Substitutions in a nanobody designed against a Prochlorococcus winged helix protein

The starting design was a nanobody (VHH) that laid a face of framework and CDR residues against a helix near the C-terminus of its target, a winged helix DNA-binding domain-containing protein from Prochlorococcus. All structures and effects on binding described here were computed, not measured.

Target sequence: MVDLASVAMTSEMELLDMRSKKRAAQAMRCLRFDTRFYTDAQTTGLNAEHVWQQARQYCLPGCSWFQRADAVEAAFRWLITVGVLRREVDGQGLTAKIRLTPLGRQLLEQSPGLPTQRAGIFERLQHNLRRLWPRQ

Starting nanobody sequence: QVQLVEYGGGSVQAGGYLRLSCVASGSISSLYAVGWYRQAPGKERELVASILNSGKKLYADSVKGRFTISRDNAKNTVYLQMNSLKPEDTAVYYCAALRIGPGIYAYWGQGTQVTVSS

Predicted starting complex, target first:
Amino acid sequence: MVDLASVAMTSEMELLDMRSKKRAAQAMRCLRFDTRFYTDAQTTGLNAEHVWQQARQYCLPGCSWFQRADAVEAAFRWLITVGVLRREVDGQGLTAKIRLTPLGRQLLEQSPGLPTQRAGIFERLQHNLRRLWPRQ
Amino acid sequence: QVQLVEYGGGSVQAGGYLRLSCVASGSISSLYAVGWYRQAPGKERELVASILNSGKKLYADSVKGRFTISRDNAKNTVYLQMNSLKPEDTAVYYCAALRIGPGIYAYWGQGTQVTVSS
């Protein structure tokens, strides 16, 4: 027996998933974290200070966040906003560590080269204007 | 700090034209990019056109050949000439600018409504 409410929720999740995939893929392409960053975030929690200190391991050419740990944190917040990352939670609440979401994992499985793809100037401008848009 | 104000929005029939202006409070020659972003009801905001500090002009595929971006540095103004307007162009149009230096900063205008009726 298929629950009608469950079917309706599944369809809505699929539409939202398509919108999220486009925004998430753009962010993964434009922020210039190497694939290693995402695969490490899948298996362990990462914080911005560690990622910044290990930029050789995580930074692709064209990366702008490696200059300061707070720029890494800003990039994390955008990846959370588009659904690629989430904050790790422990018994004392949210931590500074991030983990890869099911959406992020799905995108890497579907396109393993996604983080290393080149984005043209138009896509990079669109990405930066979207992520820097003021919140109301 | 840079303030951006849009002018020139309004209603027009399909096939018509409008010219948007974005007047900046500071020098636009110091900005990496100045351009136009739009958001239609129920749709994602999208970059429409941008002019870089180098003078290079970029357009969304949906407007190429119909829209022309230009700037007048003496007036601190960026223009968007919109020709052959379609109902699909109906949106709020925002002027947006990007400054790149020790950090990355973005500035937006309040938006101007463009309505294209069939």

Numbering is sequential along each chain and follows no antibody scheme. At one end of the helix, nanobody Tyr32, Leu47, Leu52, Leu58 and Ala60 together covered target Ile121, Phe122, Leu125 and Gln126. Further along, CDR3 residues Ala96 and Leu98 met target Leu129 and Asn128, respectively, while Ile104 and Ala106 of the same loop lay against target Leu132. Framework residues Tyr37, Arg45, Tyr94 and Trp108 surrounded target Trp133, and nanobody Glu44 formed a salt bridge with target Arg23. This design was the first running best.

Mutant 1. Phenylalanine in place of Leu58 was expected to reduce affinity greatly. The leucine, in CDR2, had rested against target Ile121 and Phe122, whereas the mutant could not be placed reliably on the target. Both side chains are hydrophobic, so the size or flat shape of the ring was the likelier difficulty.

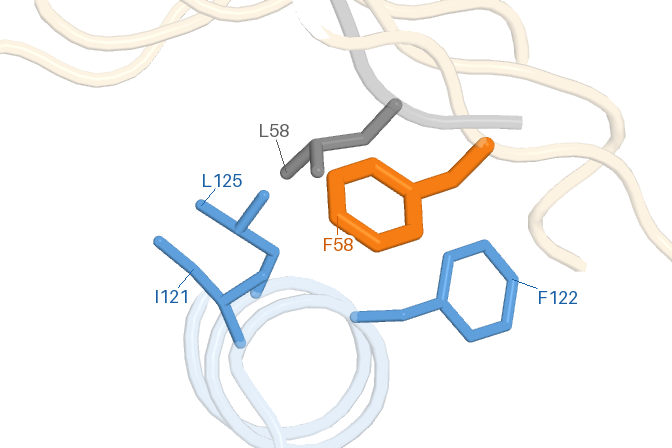
Phenylalanine in place of Leu58 beside target Ile121, Phe122 and Leu125, with the old side chain gray, the new one orange and target residues blue. In every panel, a dashed line is a polar contact in that particular model; the text counts only contacts that most of the models share.

Mutant 2. With phenylalanine in place of Ser50 and arginine in place of Ala96, a large loss of affinity was expected. Ser50 in CDR2 had only grazed target Leu125, and Ala96 had packed against target Leu129. No dependable binding arrangement emerged. The ring may have crowded the helix, or the arginine may have buried a charge beside leucine, but the two effects could not be separated.

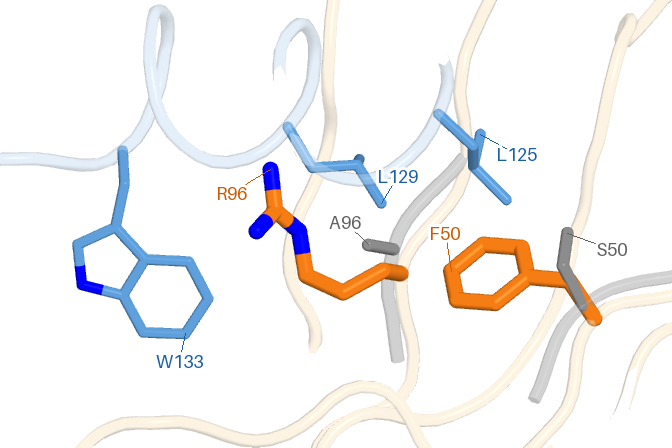
Phenylalanine in place of Ser50 and arginine in place of Ala96, with target Leu125, Leu129 and Trp133.

Mutant 3. Glycine in place of Tyr32, together with proline in place of Leu52, was expected to reduce affinity sharply. Tyr32 in CDR1 had covered target Leu125, and Leu52 in CDR2 had covered target Ile121. The mutant's position on the target was uncertain. Glycine offers no side chain for packing and proline restricts the backbone, so either could have undermined this end of the interface.

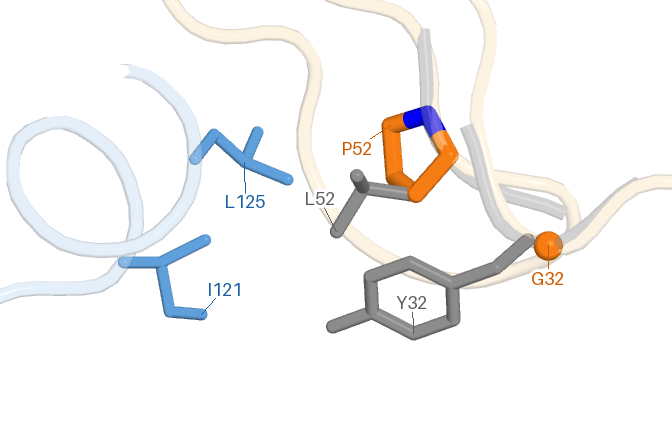
Glycine in place of Tyr32 and proline in place of Leu52, overlaid on the earlier design's pose, with target Ile121 and Leu125.

Mutant 4. Tyrosine in place of Leu52 and phenylalanine in place of Leu98 gave a much lower expected affinity. The leucines had contacted target Ile121 and Asn128, respectively. Larger, more rigid rings may have fitted poorly at either site, although there was no trustworthy model of the complex to show this.

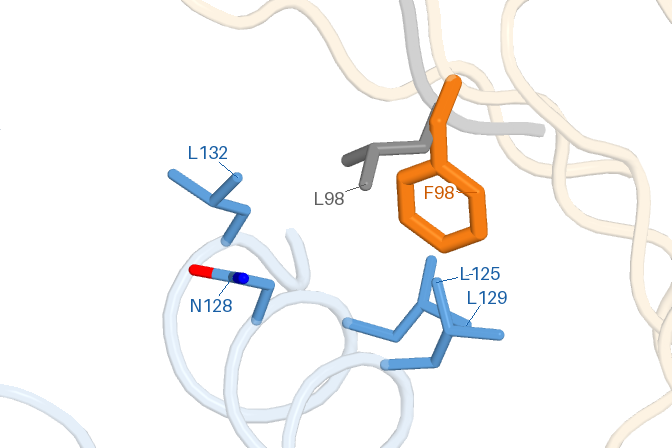
Phenylalanine in place of Leu98, overlaid on the earlier design's pose, with target Leu125, Asn128, Leu129 and Leu132.

Mutant 5. For tyrosine in place of Leu58, the expectation was a steep reduction in affinity. Where leucine had fitted against target Ile121 and Phe122, the contacts of tyrosine could not be assigned with confidence. The resemblance to mutant 1 suggested that the aromatic ring, with or without a hydroxyl, suited this site less well than a branched aliphatic chain.

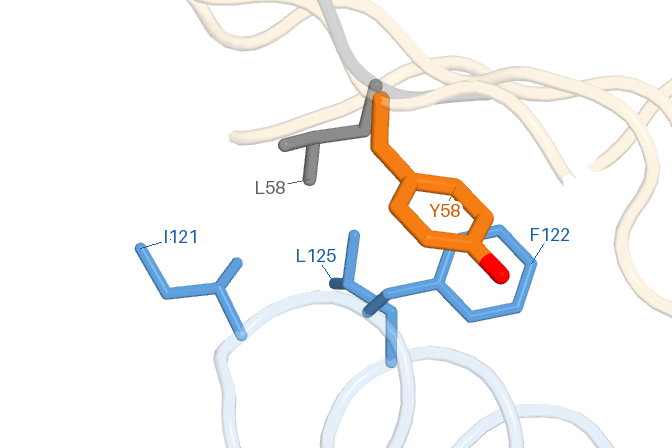
Tyrosine in place of Leu58, superposed on the earlier design's pose, with target Ile121, Phe122 and Leu125.

Mutant 6. Methionine in place of Tyr59, together with tyrosine in place of Ala96, was expected to enhance affinity. Position 59 in CDR2 only brushed target Phe122, before and after. At the base of CDR3, Tyr96 met target Leu129 as alanine had, but its ring offered far more surface and plausibly filled spare room beside the helix. This pair alone could not show which substitution mattered. Both were carried forward in the new running best.

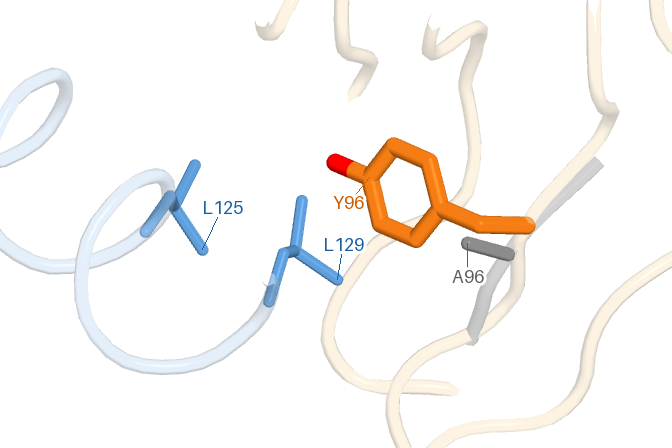
Tyrosine in place of Ala96, with target Leu125 and Leu129.

Mutant 7. Isoleucine in place of Ser50 and tyrosine in place of Leu58 were expected to reduce affinity greatly. Ser50 had lain just within reach of target Leu125, and Leu58 against target Ile121 and Phe122; the mutant had no well-defined placement. Tyr58 had already been unfavorable alone in the starting design, so little could be concluded about Ile50.

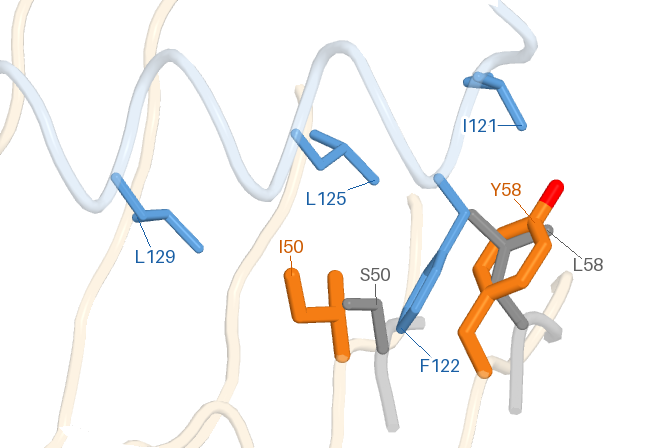
Isoleucine in place of Ser50 and tyrosine in place of Leu58, with target Ile121, Phe122, Leu125 and Leu129.

Mutant 8. With alanine in place of Tyr96 and proline in place of Ile104, expected affinity fell sharply. Unlike the tyrosine on target Leu129, Ala96 made no consistent target contact. Pro104 only skimmed target Arg131 and Leu132, where isoleucine had packed against the latter, and nanobody Tyr37 lost its packing on target Trp133. The combination appeared to loosen the hydrophobic interface beyond the substituted sites, with proline possibly also constraining CDR3.

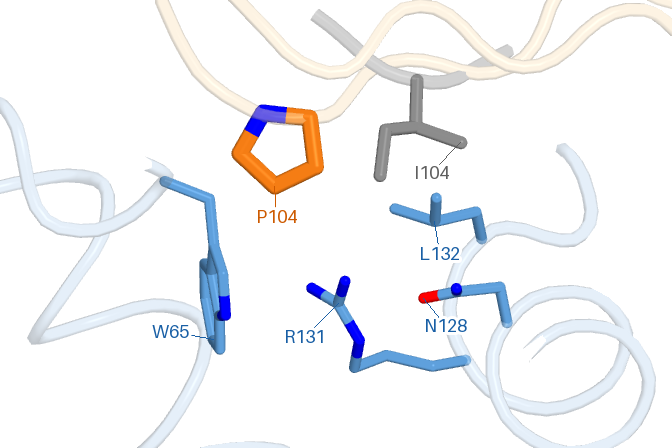
Proline in place of Ile104, with target Trp65, Asn128, Arg131 and Leu132.

Mutant 9. Leucine in place of Tyr96, combined with tryptophan in place of Ile104, was expected to reduce affinity by a wide margin. The original residues had lain against target Leu129 and Leu132, respectively, but the new complex was too uncertain to interpret. Keeping both positions hydrophobic was evidently insufficient. Leucine may have replaced the ring poorly, or tryptophan may have been too bulky.

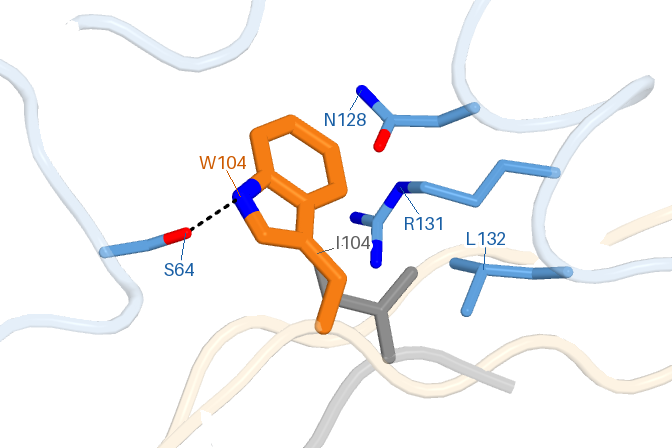
Tryptophan in place of Ile104, with target Ser64, Asn128, Arg131 and Leu132.

Mutant 10. Alanine in place of Tyr96, on its own, was expected to reduce affinity. Alanine still reached target Leu129, and nanobody Ala33 gained packing against target Leu125, but this did not compensate. Because Met59 was retained, the reversal isolated a contribution from Tyr96, probably through fuller coverage of the target leucine than a methyl group could provide.

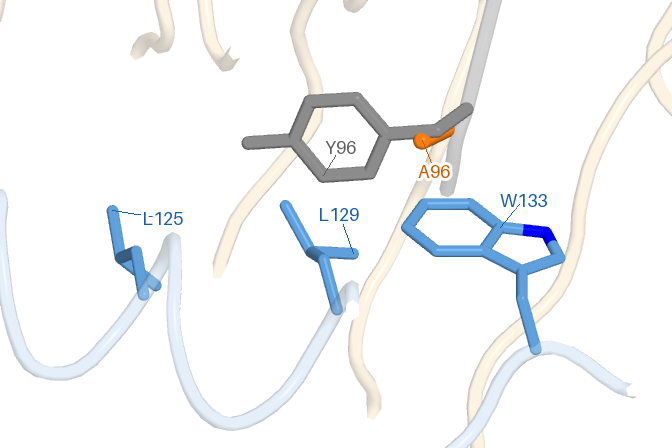
Alanine in place of Tyr96, with target Leu125, Leu129 and Trp133.

Mutant 11. Tryptophan in place of Leu58 and methionine in place of Tyr105 lowered the expected affinity. Trp58 kept the packing on target Phe122 but not on Ile121, and Met105 in CDR3 did not maintain the tyrosine's light touch on target Leu132. Packing was also lost between nanobody Ala60 and target Phe122, and between nanobody Trp108 and target Leu129. The large indole may have shifted the nanobody on the helix, although neither substitution was tested alone.

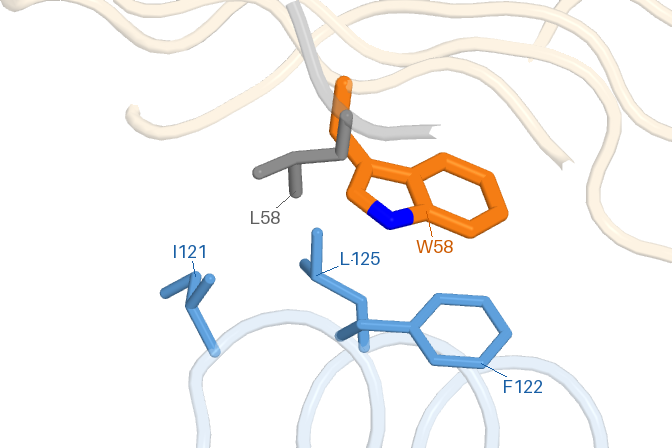
Tryptophan in place of Leu58, with target Ile121, Phe122 and Leu125.

Mutant 12. Alanine in place of Ile104 was expected to enhance affinity. Isoleucine had packed against target Leu132, whereas alanine made only glancing contact with target Arg131 and Leu132. The gains lay elsewhere in the nanobody: Leu98 recovered its packing on target Asn128, Pro102 settled against target Gln67, and Trp108 formed a hydrogen bond to the backbone of target Leu132. Removing bulk may have let CDR3 and the adjoining framework seat more closely. Ala104 joined Met59 and Tyr96 in the running best.

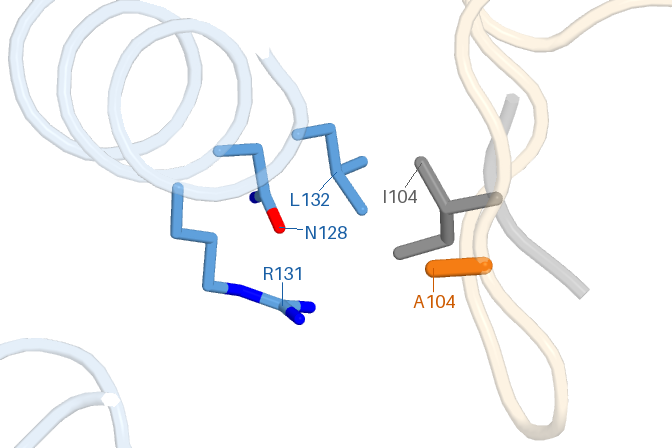
Alanine in place of Ile104, with target Asn128, Arg131 and Leu132.

Mutant 13. With arginine in place of Tyr96, a large reduction in affinity was expected. Tyrosine had covered target Leu129, and no convincing bound arrangement was found for its replacement. A charged group is costly to bury against leucine, which would explain why a long side chain was not enough here and would also fit mutant 2.

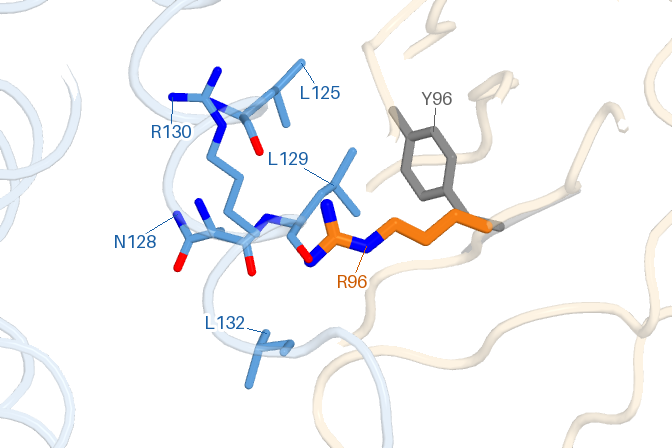
Arginine in place of Tyr96, overlaid on the earlier design's pose, with target Leu125, Asn128, Leu129, Arg130 and Leu132.

Mutant 14. Serine in place of Leu58 was expected to reduce affinity. Packing against target Ile121 and Phe122 dwindled to marginal contact, and the hydrogen bond from nanobody Trp108 to the target Leu132 backbone disappeared. Serine was presumably too small and polar for this patch. Taken with the aromatic substitutions, this pointed to a preference for a medium-sized aliphatic side chain.

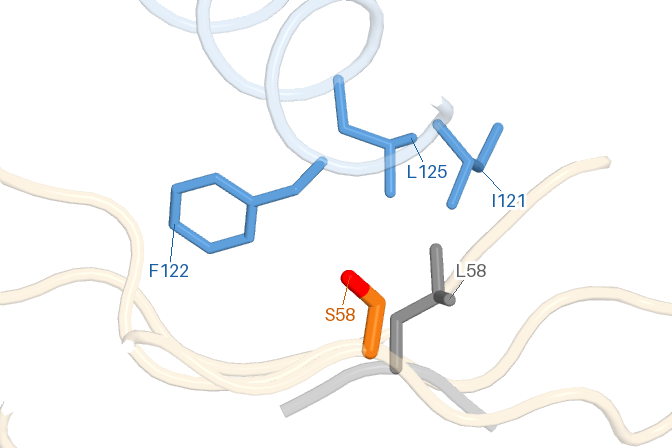
Serine in place of Leu58, with target Ile121, Phe122 and Leu125.

Mutant 15. Tyrosine in place of Met59 and alanine in place of Tyr96 brought a steep drop in expected affinity. These reversals left Ala104 as the only difference from the starting design. Position 59 stayed at the fringe of target Phe122, but Ala96 scarcely reached target Leu129, and nanobody Leu47 also lost its packing on that leucine. The contacts and mutant 10 implicated removal of the ring at 96, without excluding a role for Met59.

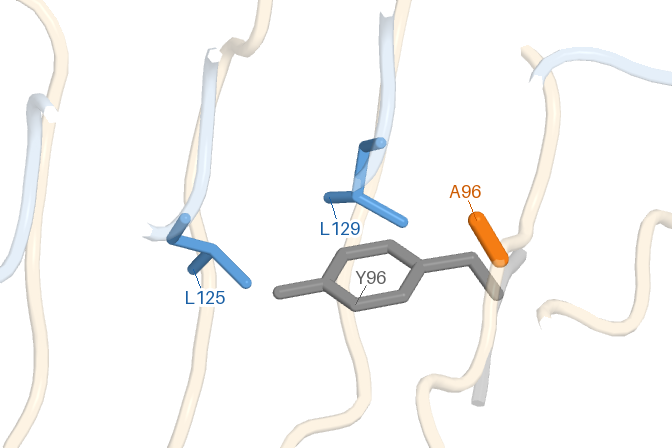
Alanine in place of Tyr96, with target Leu125 and Leu129.

Mutant 16. Arginine in place of Tyr105 was expected to reduce affinity greatly. Tyrosine had only brushed target Leu132, and arginine had no persistent target contact, a local difference too small to explain the result. However, nanobody Pro102 lost its packing on target Gln67, and nanobody Trp108 its hydrogen bond to the target Leu132 backbone. Tyr105 may therefore have supported the CDR3 conformation behind those contacts.

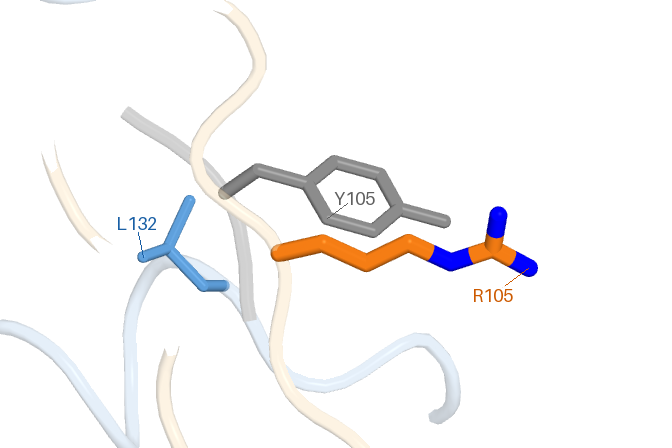
Arginine in place of Tyr105, with target Leu132.

Mutant 17. Threonine in place of Ile100 left the expected affinity essentially unchanged. This CDR3 isoleucine had made only faint contact with target Asn128, and threonine made none consistently. The position seemed peripheral enough to accept a smaller, more polar residue. The substitution was not carried forward.

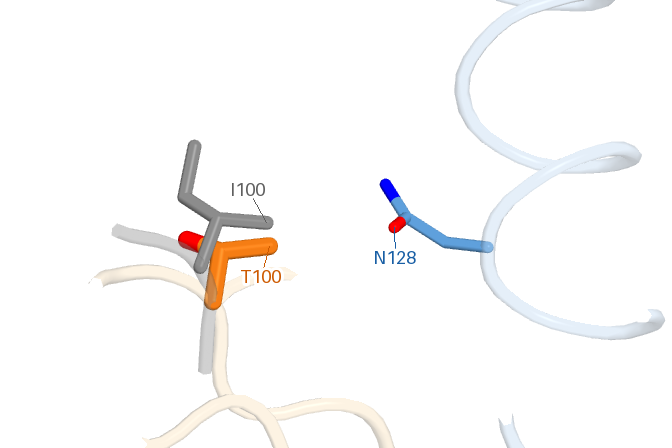
Threonine in place of Ile100, with target Asn128.

Mutant 18. For phenylalanine in place of Tyr32 and alanine in place of Tyr96, much weaker binding was expected. The tyrosines had rested on target Leu125 and Leu129, respectively, and the mutant could not be positioned with any certainty. Since Ala96 had been unfavorable alone, the effect of removing the Tyr32 hydroxyl remained unresolved.

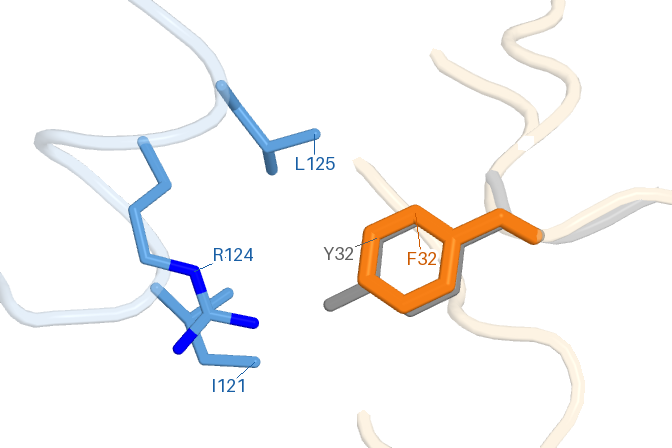
Phenylalanine in place of Tyr32, with target Ile121, Arg124 and Leu125.

The best design overall was mutant 12, carrying methionine in place of Tyr59, tyrosine in place of Ala96 and alanine in place of Ile104. Its expected affinity was far higher than that of the starting design, and its interface was predicted with moderate confidence.

Final nanobody sequence: QVQLVEYGGGSVQAGGYLRLSCVASGSISSLYAVGWYRQAPGKERELVASILNSGKKLMADSVKGRFTISRDNAKNTVYLQMNSLKPEDTAVYYCYALRIGPGAYAYWGQGTQVTVSS

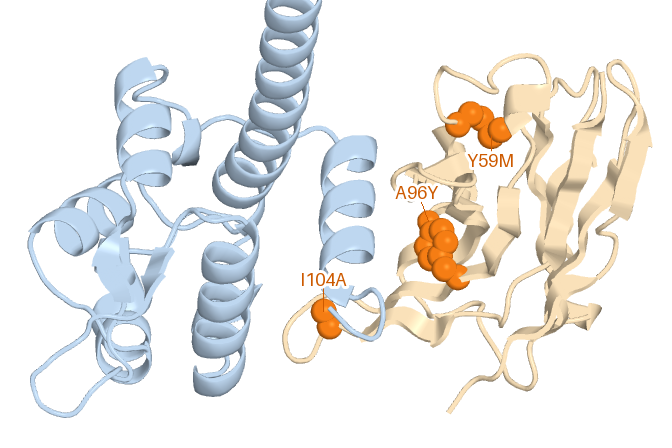
The whole final complex, with the target pale blue, the nanobody pale orange and the side chains that differ from the start as orange spheres.

The predictions favored a binder whose hydrophobic face closely matched the strip formed by target Ile121, Phe122, Leu125, Leu129, Leu132 and Trp133. The clearest preferences in the nanobody were for leucine at 58 against target Ile121 and Phe122, tyrosine at 96 against target Leu129, and a small alanine at 104, which appeared to help nearby residues engage. Tyrosine was preferred at 105 despite little direct contact. Position 100 tolerated threonine, and the value of Met59 was never isolated.

The rest of the modelled interface was carried by nanobody Tyr32, Leu47, Leu52 and Ala60 along the first part of the helix; Leu98, Pro102 and Ala106 in CDR3; Tyr37, Arg45, Tyr94 and Trp108 around target Trp133; and Glu44, paired with target Arg19 and Arg23. None of these was varied alone. The predictions argued against aromatic rings or serine at 58, alanine or arginine at 96, and arginine at 105. Bulkier residues at 50, the replacements tried at 32, 52 and 98, leucine at 96, proline or tryptophan at 104, and methionine at 105 appeared only in unfavorable pairs, so the case against each was weaker.